Engineer: An aspartate on a short helix stands out at this site, meeting a tyrosine, a glutamine and an arginine from our nanobody. The target is a DUF4280 domain-containing protein from Myroides odoratus.

Target sequence: MKKQTSIPSPSVSEFIVCSGAQCTCTGNPSLFPELRISTHKKYYANAVDKLIATIEDTQFVEGPSPFKTCKHKKGYDKSCLYQPLGFWKVEANADFPSIGERDILTETGTLECVMGGTISIHHHGQVITV

Starting nanobody: QVQLQESGGGLVQAGGSLRLSCAASGSTDSIAAMGWYRQAPGKEREQVAGINSRGETRYADSVKGRFTISRDNDTVYLQMNSLKPEDTAVYYCAALALSRGLFLKLARYWGQGTQVTVSS

Predicted complex (target, then binder):
């Protein structure tokens, strides 16, 4: 915890996660599957093609086994059995930031998997567009 | 940029009421949420209440039933009733706003804080 000995910091910034975002999981930290944005088609980070992610966007472009293997599994079958425990949790969710009908996912997001993995944002997905 | 100006703090006897106000200015169309935090001496800053752009509210357990957050345009209010000495703290307004630089960010902005002192 940061010590508050004076006036609080003027701002804290977190990048918005969008289509193209890559995630990592403690169960197989060597792969970075892409987050699928499917909860809406309205709000863009770049006004063109980068849909803003919401905390309810918990599926991956690669499909149901996005991390392929999982070191948290016991026994011989180490196949990824990704099942999220609810929605993403972000530091900003304490203030419930929203856009339209949904809560915003930022780069501080974490998501727990029933198999014991913790998933986080490796790259927020925004790129410079010319 | 969002700028926040708090008002309404002061000294009040236990059982009394205060109403805090926080006026936002600047790029207020980008605000996704606003809320109140407090920090007592020697304690960590804690969230008291929040309100998002849909008008949904949340409260810390320690203030439920006593405090009410509301919003009117770019001003957020905290009505504090049945105040207790343990509510003594500096109360900070906060806003989370979309801020576009090279990339889009969610930035948190703070007011300067307003002192609330509840005497027994």
């Amino acid at each position: 915890m940061k010590k508050q000995t004076s006036i609080p910091s003027p701002s804290v910034s977190e990048f918005i996660v969008c289509s193209g975002a890559q995630c990592t999981c403690t169960g197989n930290p060597s792969l970075f599957p892409e987050l699928r944005i499917s909860t809406h088609k309205k709000y863009y980070a770049n006004a063109v093609d980068k849909l803003i992610a919401t905390i309810e966007d918990t599926q991956f472009v690669e499909g149901p086994s996005p991390f392929k293997t999982c070191k948290h599994k016991k026994g011989y079958d180490k196949s990824c059995l990704y099942q999220p425990l609810g929605f993403w949790k972000v530091e900003a969710n304490a203030d419930f930031p929203s856009i339209g009908e949904r809560d915003i996912l930022t780069e501080t997001g974490t998501l727990e998997c029933v198999m014991g993995g913790t998933i986080s944002i490796h790259h927020h997905g925004q790129v410079i567009t010319v | 940029q969002v700028q926040l100006q708090e008002s309404g703090g002061g000294l009040v006897q236990a059982g009394g009421s205060l109403r805090l106000s926080c006026a936002a200015s600047g790029s207020t169309d980008s605000i996704a949420a606003m809320g109140w935090y407090r920090q007592a001496p020697g304690k960590e800053r804690e969230q008291v209440a929040g309100i998002n752009s849909r008008g949904e509210t949340r409260y810390a357990d320690s203030v439920k039933g006593r405090f009410t957050i509301s919003r009117d345009n770019d001003t957020v209010y905290l009505q504090m009733n049945s105040l207790k000495p343990e509510d003594t703290a500096v109360y900070y307004c906060a806003a989370l706003a979309l801020s576009r630089g090279l990339f889009l960010k969610l930035a948190r902005y703070w007011g300067q804080g307003t002192q609330v002192t509840v005497s027994s």

Analyst: That is the target's Asp95. All structures and binding outcomes here are computed predictions, not measurements. Numbering runs sequentially along each chain, without an antibody scheme. Substituted residues are always the binder's, and the partners they touch are the target's.

Engineer: Binder Asn52 and Arg58 both rest against target Phe96. True or false: N52M/R58W strengthens binding.

Analyst: False; predicted binding gets weaker. No reliable pose emerges, so crowding around Phe96 is only a possible explanation.

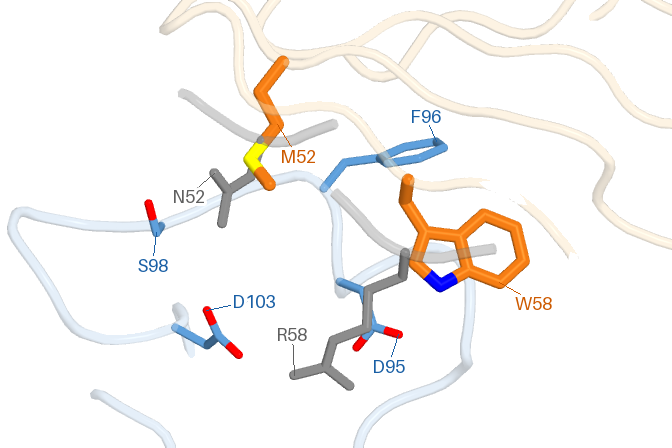
N52M/R58W near target Asp95 and Phe96, with old side chains gray, new ones orange and target residues blue. Each close-up shows one of several predicted models, with close polar atoms joined by dashes; the text goes by what most predictions agree on, which may be fewer bonds.

Engineer: N52H/L96G changes that asparagine and Leu96, which lies against Asp95 and Pro97. Would this variant lose grip?

Analyst: Yes, its predicted grip loosens greatly, with no dependable pose. Glycine may leave a gap where leucine packs, though histidine could share the blame.

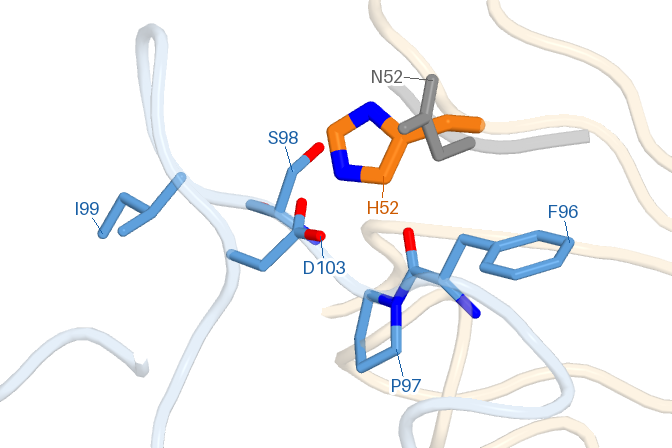
N52H laid onto the earlier design's pose, near target Phe96, Pro97 and Ser98.

Engineer: Arg58 touches Phe96, Tyr109 grazes Ser11, and Phe103 contacts Phe15, His124, Gln126, Val127 and Ile128. Predict the outcome of R58N/F103Y/Y109I on complex formation.

Analyst: It is predicted to be disfavored. The pose is too uncertain for contacts to explain why.

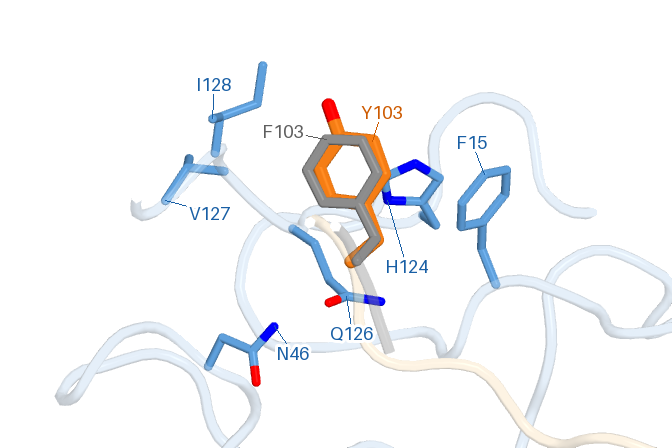
F103Y among target Phe15, His124, Gln126 and Ile128.

Engineer: Leu104 packs against Ile16, Ala45 and Ile52, while Arg108 forms a salt bridge with Asp95. True or false: L104T/R108Q strengthens binding.

Analyst: True, predicted binding improves, and this becomes the working design. Thr104 keeps the Ile16 contact and adds a hydrogen bond to Asn46. Gln108 gives up the salt bridge, but its backbone gains a bond to Ser11. Threonine plausibly suits a partly polar spot, though either substitution could be responsible.

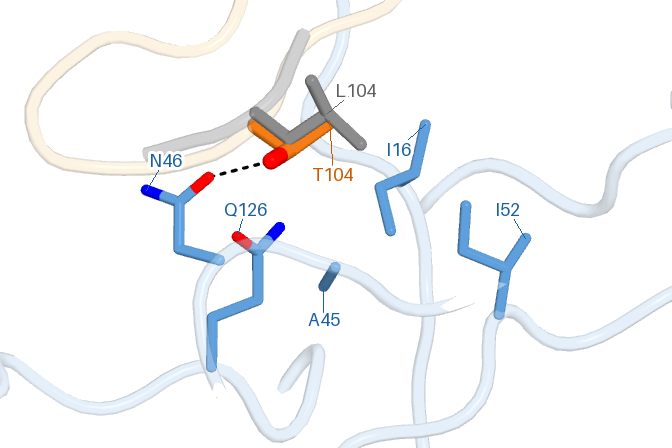
L104T beside target Ile16, Ala45 and Asn46.

Engineer: Gly101 also bonds to Asn46, through its backbone. Would G101T/T104D loosen the grip?

Analyst: Yes, the modelled grip loosens. Asp104 still reaches Asn46, but Thr101 makes no steady contact, and binder Arg100 and Leu102 lose their bonds to Ala45 and Asn46. This CDR3 turn may need glycine's flexibility, or tolerate the new charge poorly.

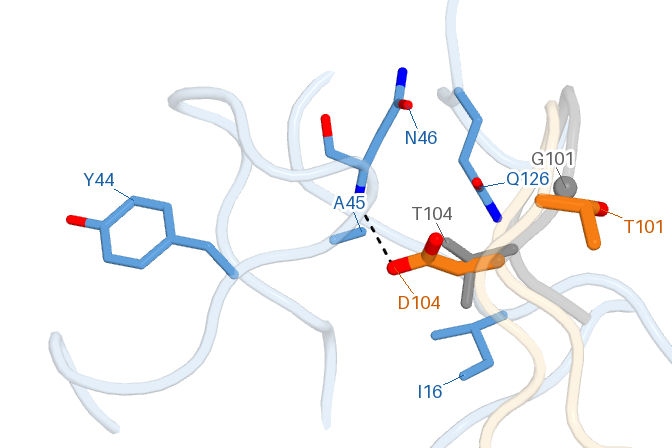
G101T/T104D near target Tyr44, Ala45 and Asn46.

Engineer: Gly50 only brushes Phe96, and Leu98 hardly reaches Ile16, Ile52, Ile99 and Ile104. What is the prediction for G50P/L98I?

Analyst: Complex formation is predicted to be favored, so both substitutions carry forward. Pro50 settles against Asp95, and Ile98 against Ile16, Ile99 and Ile104. Turning marginal contacts into real packing probably helps, with isoleucine's branching apparently fitting that hydrophobic patch.

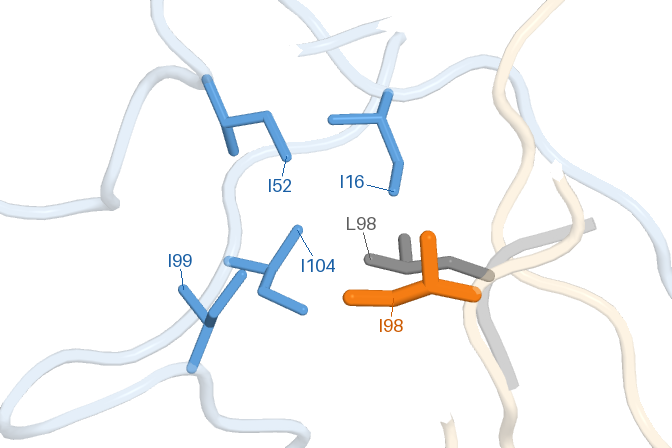
L98I among target Ile16, Ile52, Ile99 and Ile104.

Engineer: Ala32 sits on Pro97 and pairs backbones with Ser98. Thr104 now touches Ile16, Ala45 and Asn46. True or false: A32V/T104S strengthens binding.

Analyst: False; computed binding weakens. Val32 adds contacts, but Ser104 loses the Ile16 packing and the Asn46 bond. Threonine's methyl may both pack and orient its hydroxyl; valine could also be too bulky.

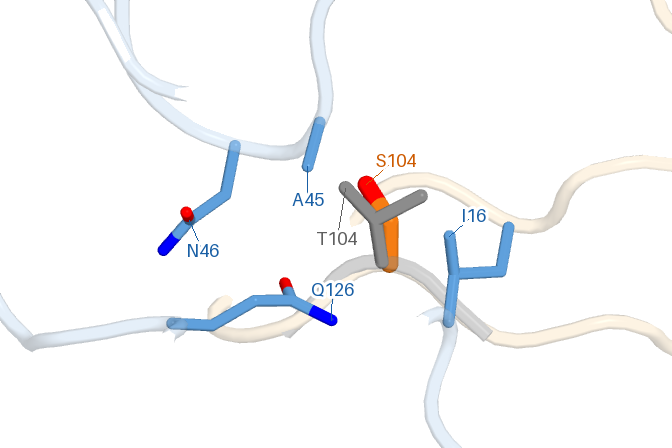
T104S beside target Ile16, Ala45 and Asn46.

Engineer: Leu102 touches Ile128 and Asn46. Leu106 pairs backbones with Glu14 and nestles against Ile16, Pro97 and Thr106. Would L102R/L106P lose grip?

Analyst: Yes, a large loss is predicted, and the pose is unresolved. Proline lacks an amide hydrogen and constrains the backbone, so it may disrupt the Glu14 pairing.

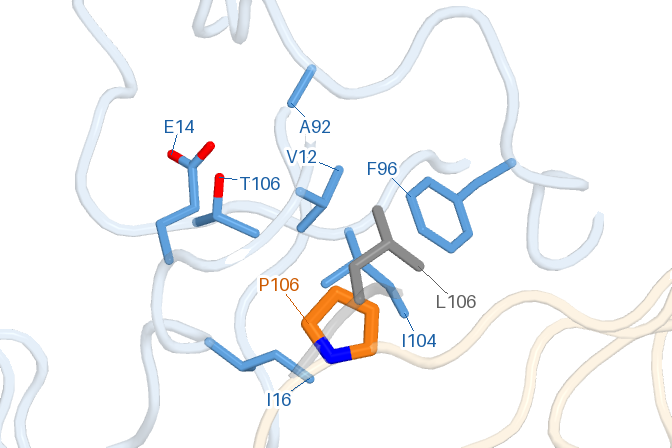
L106P near target Glu14, Ile16 and Thr106.

Engineer: Predict the outcome of A32P/L106T, which replaces two residues touching Pro97.

Analyst: Complex formation is predicted to be strongly disfavored, without a trustworthy pose. Proline might break the backbone bond to Ser98, and threonine offers less hydrophobic surface than leucine.

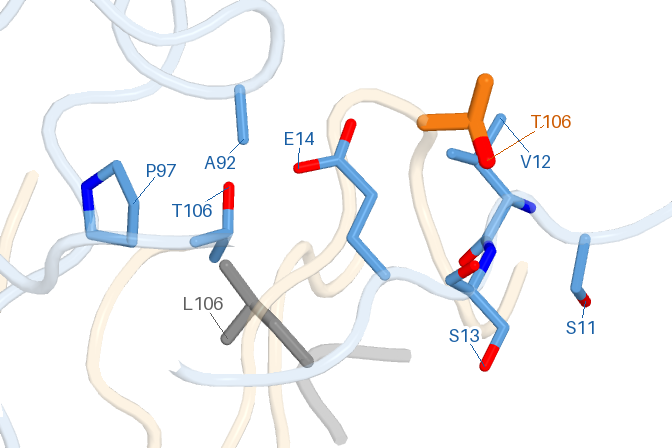
L106T laid onto the earlier design's pose, near target Glu14, Pro97 and Thr106.

Engineer: A32H/Q108I changes the alanine on Pro97 and the glutamine whose backbone pairs with Val12. True or false: it strengthens binding.

Analyst: False; binding is expected to weaken. Ile108 gains packing with Val12 and Phe96, but the pose shifts and His32 holds no stable contact. Histidine probably needs more room than Pro97 allows.

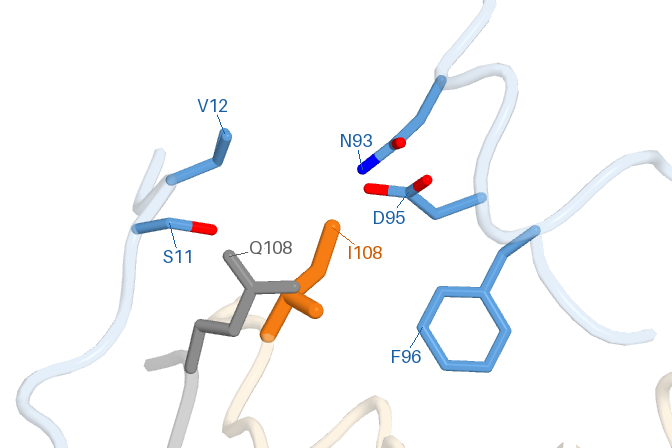
Q108I near target Ser11, Val12 and Phe96.

Engineer: Ala33 lies against Asp95 and Pro97, Asn52 packs and bonds with Phe96, and Ala107 skims Val12 and Ser13. Would A33S/N52G/A107E lose grip?

Analyst: No, its predicted grip tightens, and all three join the working design. Ser33 hydrogen-bonds to the Asp95 backbone and Glu107 to Ser13. Gly52 scarcely touches Phe96, which binder Pro50 now contacts. Together these gains may outweigh losing the asparagine.

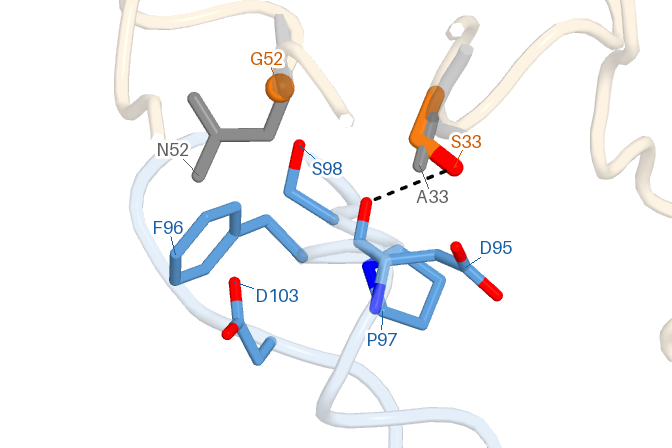
A33S/N52G beside target Asp95, Phe96 and Pro97.

Engineer: Arg58 now contacts Ala94 and Phe96, and Leu96 spans Val12, Asp95 and Pro97. What does R58S/L96V do to complex formation?

Analyst: It is predicted to be disfavored. Ser58 keeps only Phe96, and Val96 only Asp95. Both side chains seem too short to bridge their former partners.

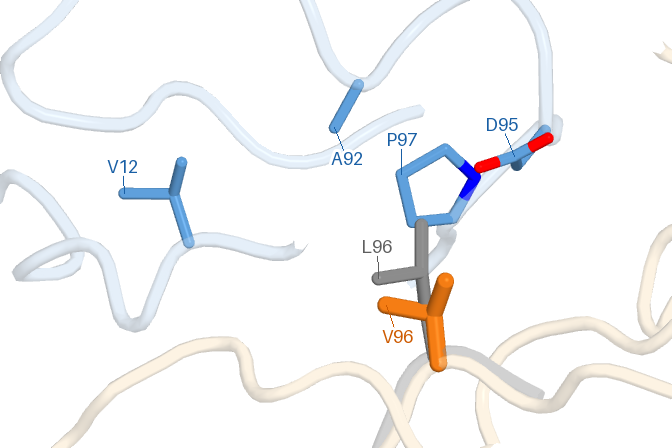
L96V near target Val12, Asp95 and Pro97.

Engineer: Ser53 hydrogen-bonds to Ser98, Thr57 grazes Phe96, and Lys105 lies along Glu14 and Phe15. True or false: S53I/T57I/K105A strengthens binding.

Analyst: False; predicted binding gets much weaker. Ile53 touches Ser98 without the hydrogen bond, Ile57 stays peripheral, and Ala105 loses Glu14. The missing hydroxyl and lysine's lost reach are both plausible causes.

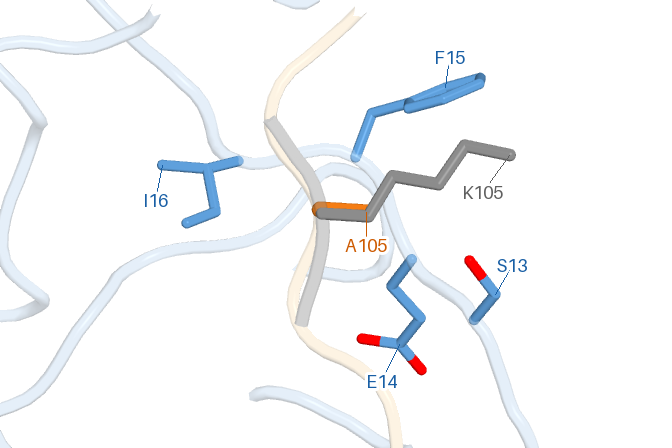
K105A beside target Glu14 and Phe15.

Engineer: Ser33 bonds to Asp95, Arg54 contacts Glu101 and forms a salt bridge with Asp103, and Phe103 covers the patch around Phe15. Would S33G/R54N/F103P lose grip?

Analyst: Yes, the modelled grip loosens sharply, and the pose moves. Gly33 loses its bond, and Asn54 trades the salt bridge for contact with Gly100. Pro103 keeps the same neighbors, though it presumably covers them less well than an aromatic ring.

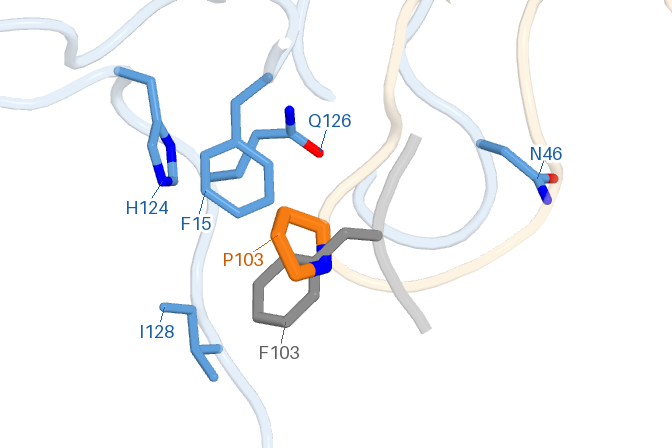
F103P among target Phe15, His124, Gln126 and Ile128.

Engineer: Predict the outcome of A32H/F103K, at the Pro97 contact and that same patch.

Analyst: Complex formation is predicted to be heavily disfavored. His32 loses Pro97 and the Ser98 backbone bond, and binder Ser53 and Arg54 lose hydrogen bonds too. Lys103 retains its partners, but charge may suit that largely hydrophobic patch poorly, compounding possible crowding by histidine.

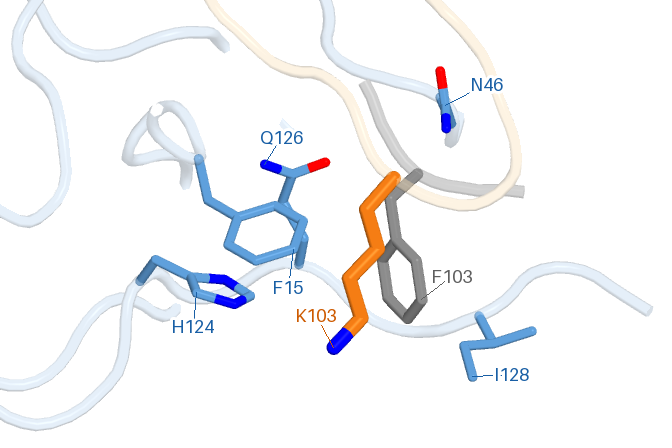
F103K among target Phe15, His124, Gln126 and Ile128.

Engineer: Pro50 rests on Asp95 and Phe96. True or false: reverting it while replacing the ring beside Phe15, as P50G/F103V, strengthens binding.

Analyst: False; computed binding weakens. Gly50 hardly meets Asp95, and Val103 loses His124 and Gln126 while gaining a backbone bond to Asn46. Reduced packing at either position could explain it.

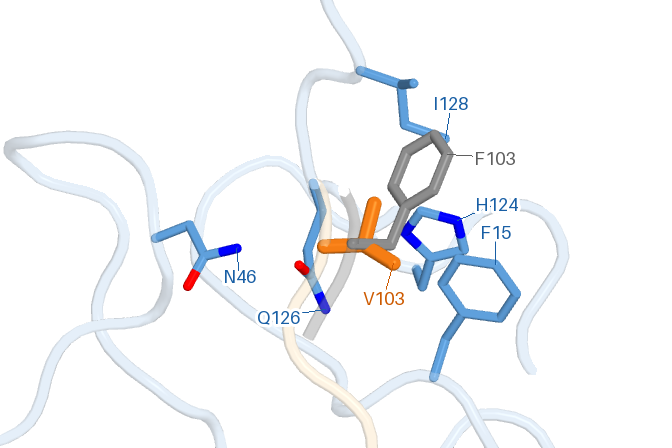
F103V near target Phe15, Asn46 and Ile128.

Engineer: Ala32 and Ser53 both bond to Ser98, and Arg100 to the backbone of Tyr44 and Ala45. Would A32E/S53D/R100S lose grip?

Analyst: Yes, a much looser grip is predicted. In a shifted pose, Glu32 finds a salt bridge with Lys41, but Asp53 and Ser100 have no lasting contacts, and hydrogen bonds to Asp95 disappear. Added acids may be unwelcome near target Glu101 and Asp103.

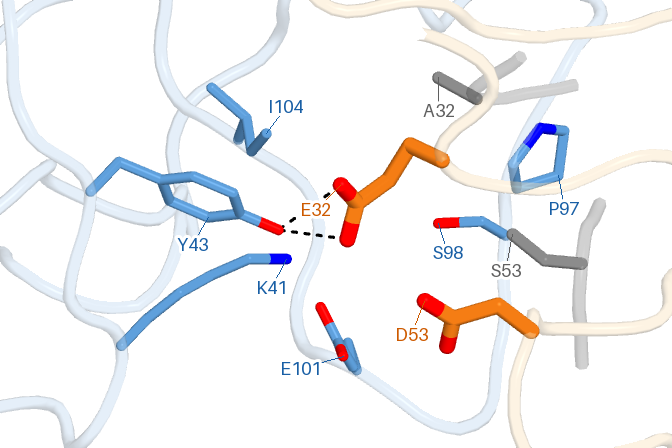
A32E/S53D with target Lys41, Pro97, Ser98 and Glu101.

Engineer: Glu56 touches Phe96 but sits near the like-charged Asp103, and Leu106 packs against Ile16, Pro97 and Thr106. Predict the outcome of E56M/L106N.

Analyst: Complex formation is predicted to be strongly disfavored. The pose shifts, Met56 meets Glu101, and Asn106 keeps its Glu14 backbone bond but loses Ile16 and Pro97. Losing hydrophobic packing probably outweighs any relief of repulsion.

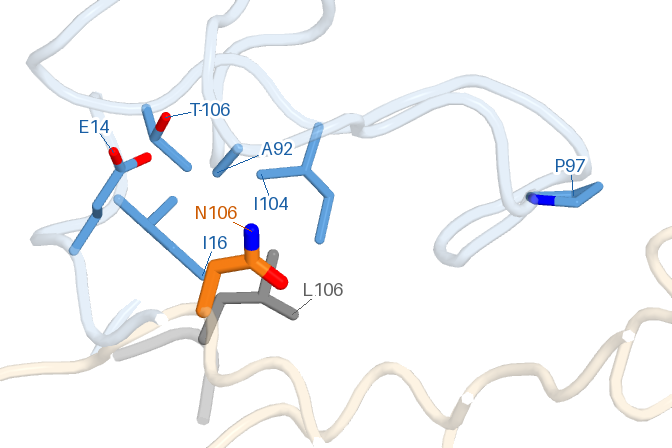
L106N near target Glu14, Ile16, Pro97 and Thr106.

Engineer: Which design is best overall?

Analyst: The working design carrying A33S/G50P/N52G/L98I/L104T/A107E/R108Q. It is predicted to bind far better than the start, with a confidently modelled interface.

Final sequence: QVQLQESGGGLVQAGGSLRLSCAASGSTDSIASMGWYRQAPGKEREQVAPIGSRGETRYADSVKGRFTISRDNDTVYLQMNSLKPEDTAVYYCAALAISRGLFTKLEQYWGQGTQVTVSS

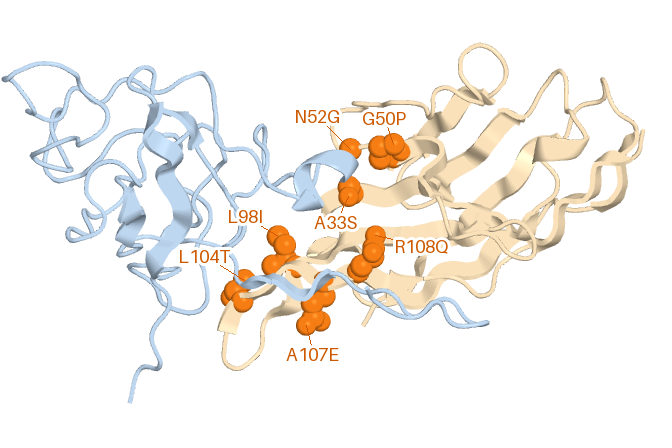
The final complex, with the target pale blue, the binder pale orange and side chains differing from the start as orange spheres.

Engineer: What does this target want from a binder?

Analyst: The predictions favor a CDR3 whose backbone at 104, 106 and 108 pairs with target Ile16, Glu14 and Val12. Around it, they favor hydrophobic binder residues Leu96, Ile98 and Leu106, aromatic Phe103, and Thr104 for combined packing and hydrogen bonding. Elsewhere on the binder, they favor small residues at 32 and 52, proline at 50, and well-placed polar groups: Ser33, Tyr37 and Gln47 for target Asp95, Ser53 for Ser98, Arg54 for Asp103, and Glu107 for Ser13.

They argue against bulk at binder position 32, shorter side chains at 96, losing the aromatic ring at 103, and proline or polar residues at 106. Because every variant combines substitutions, each single-position preference remains an inference.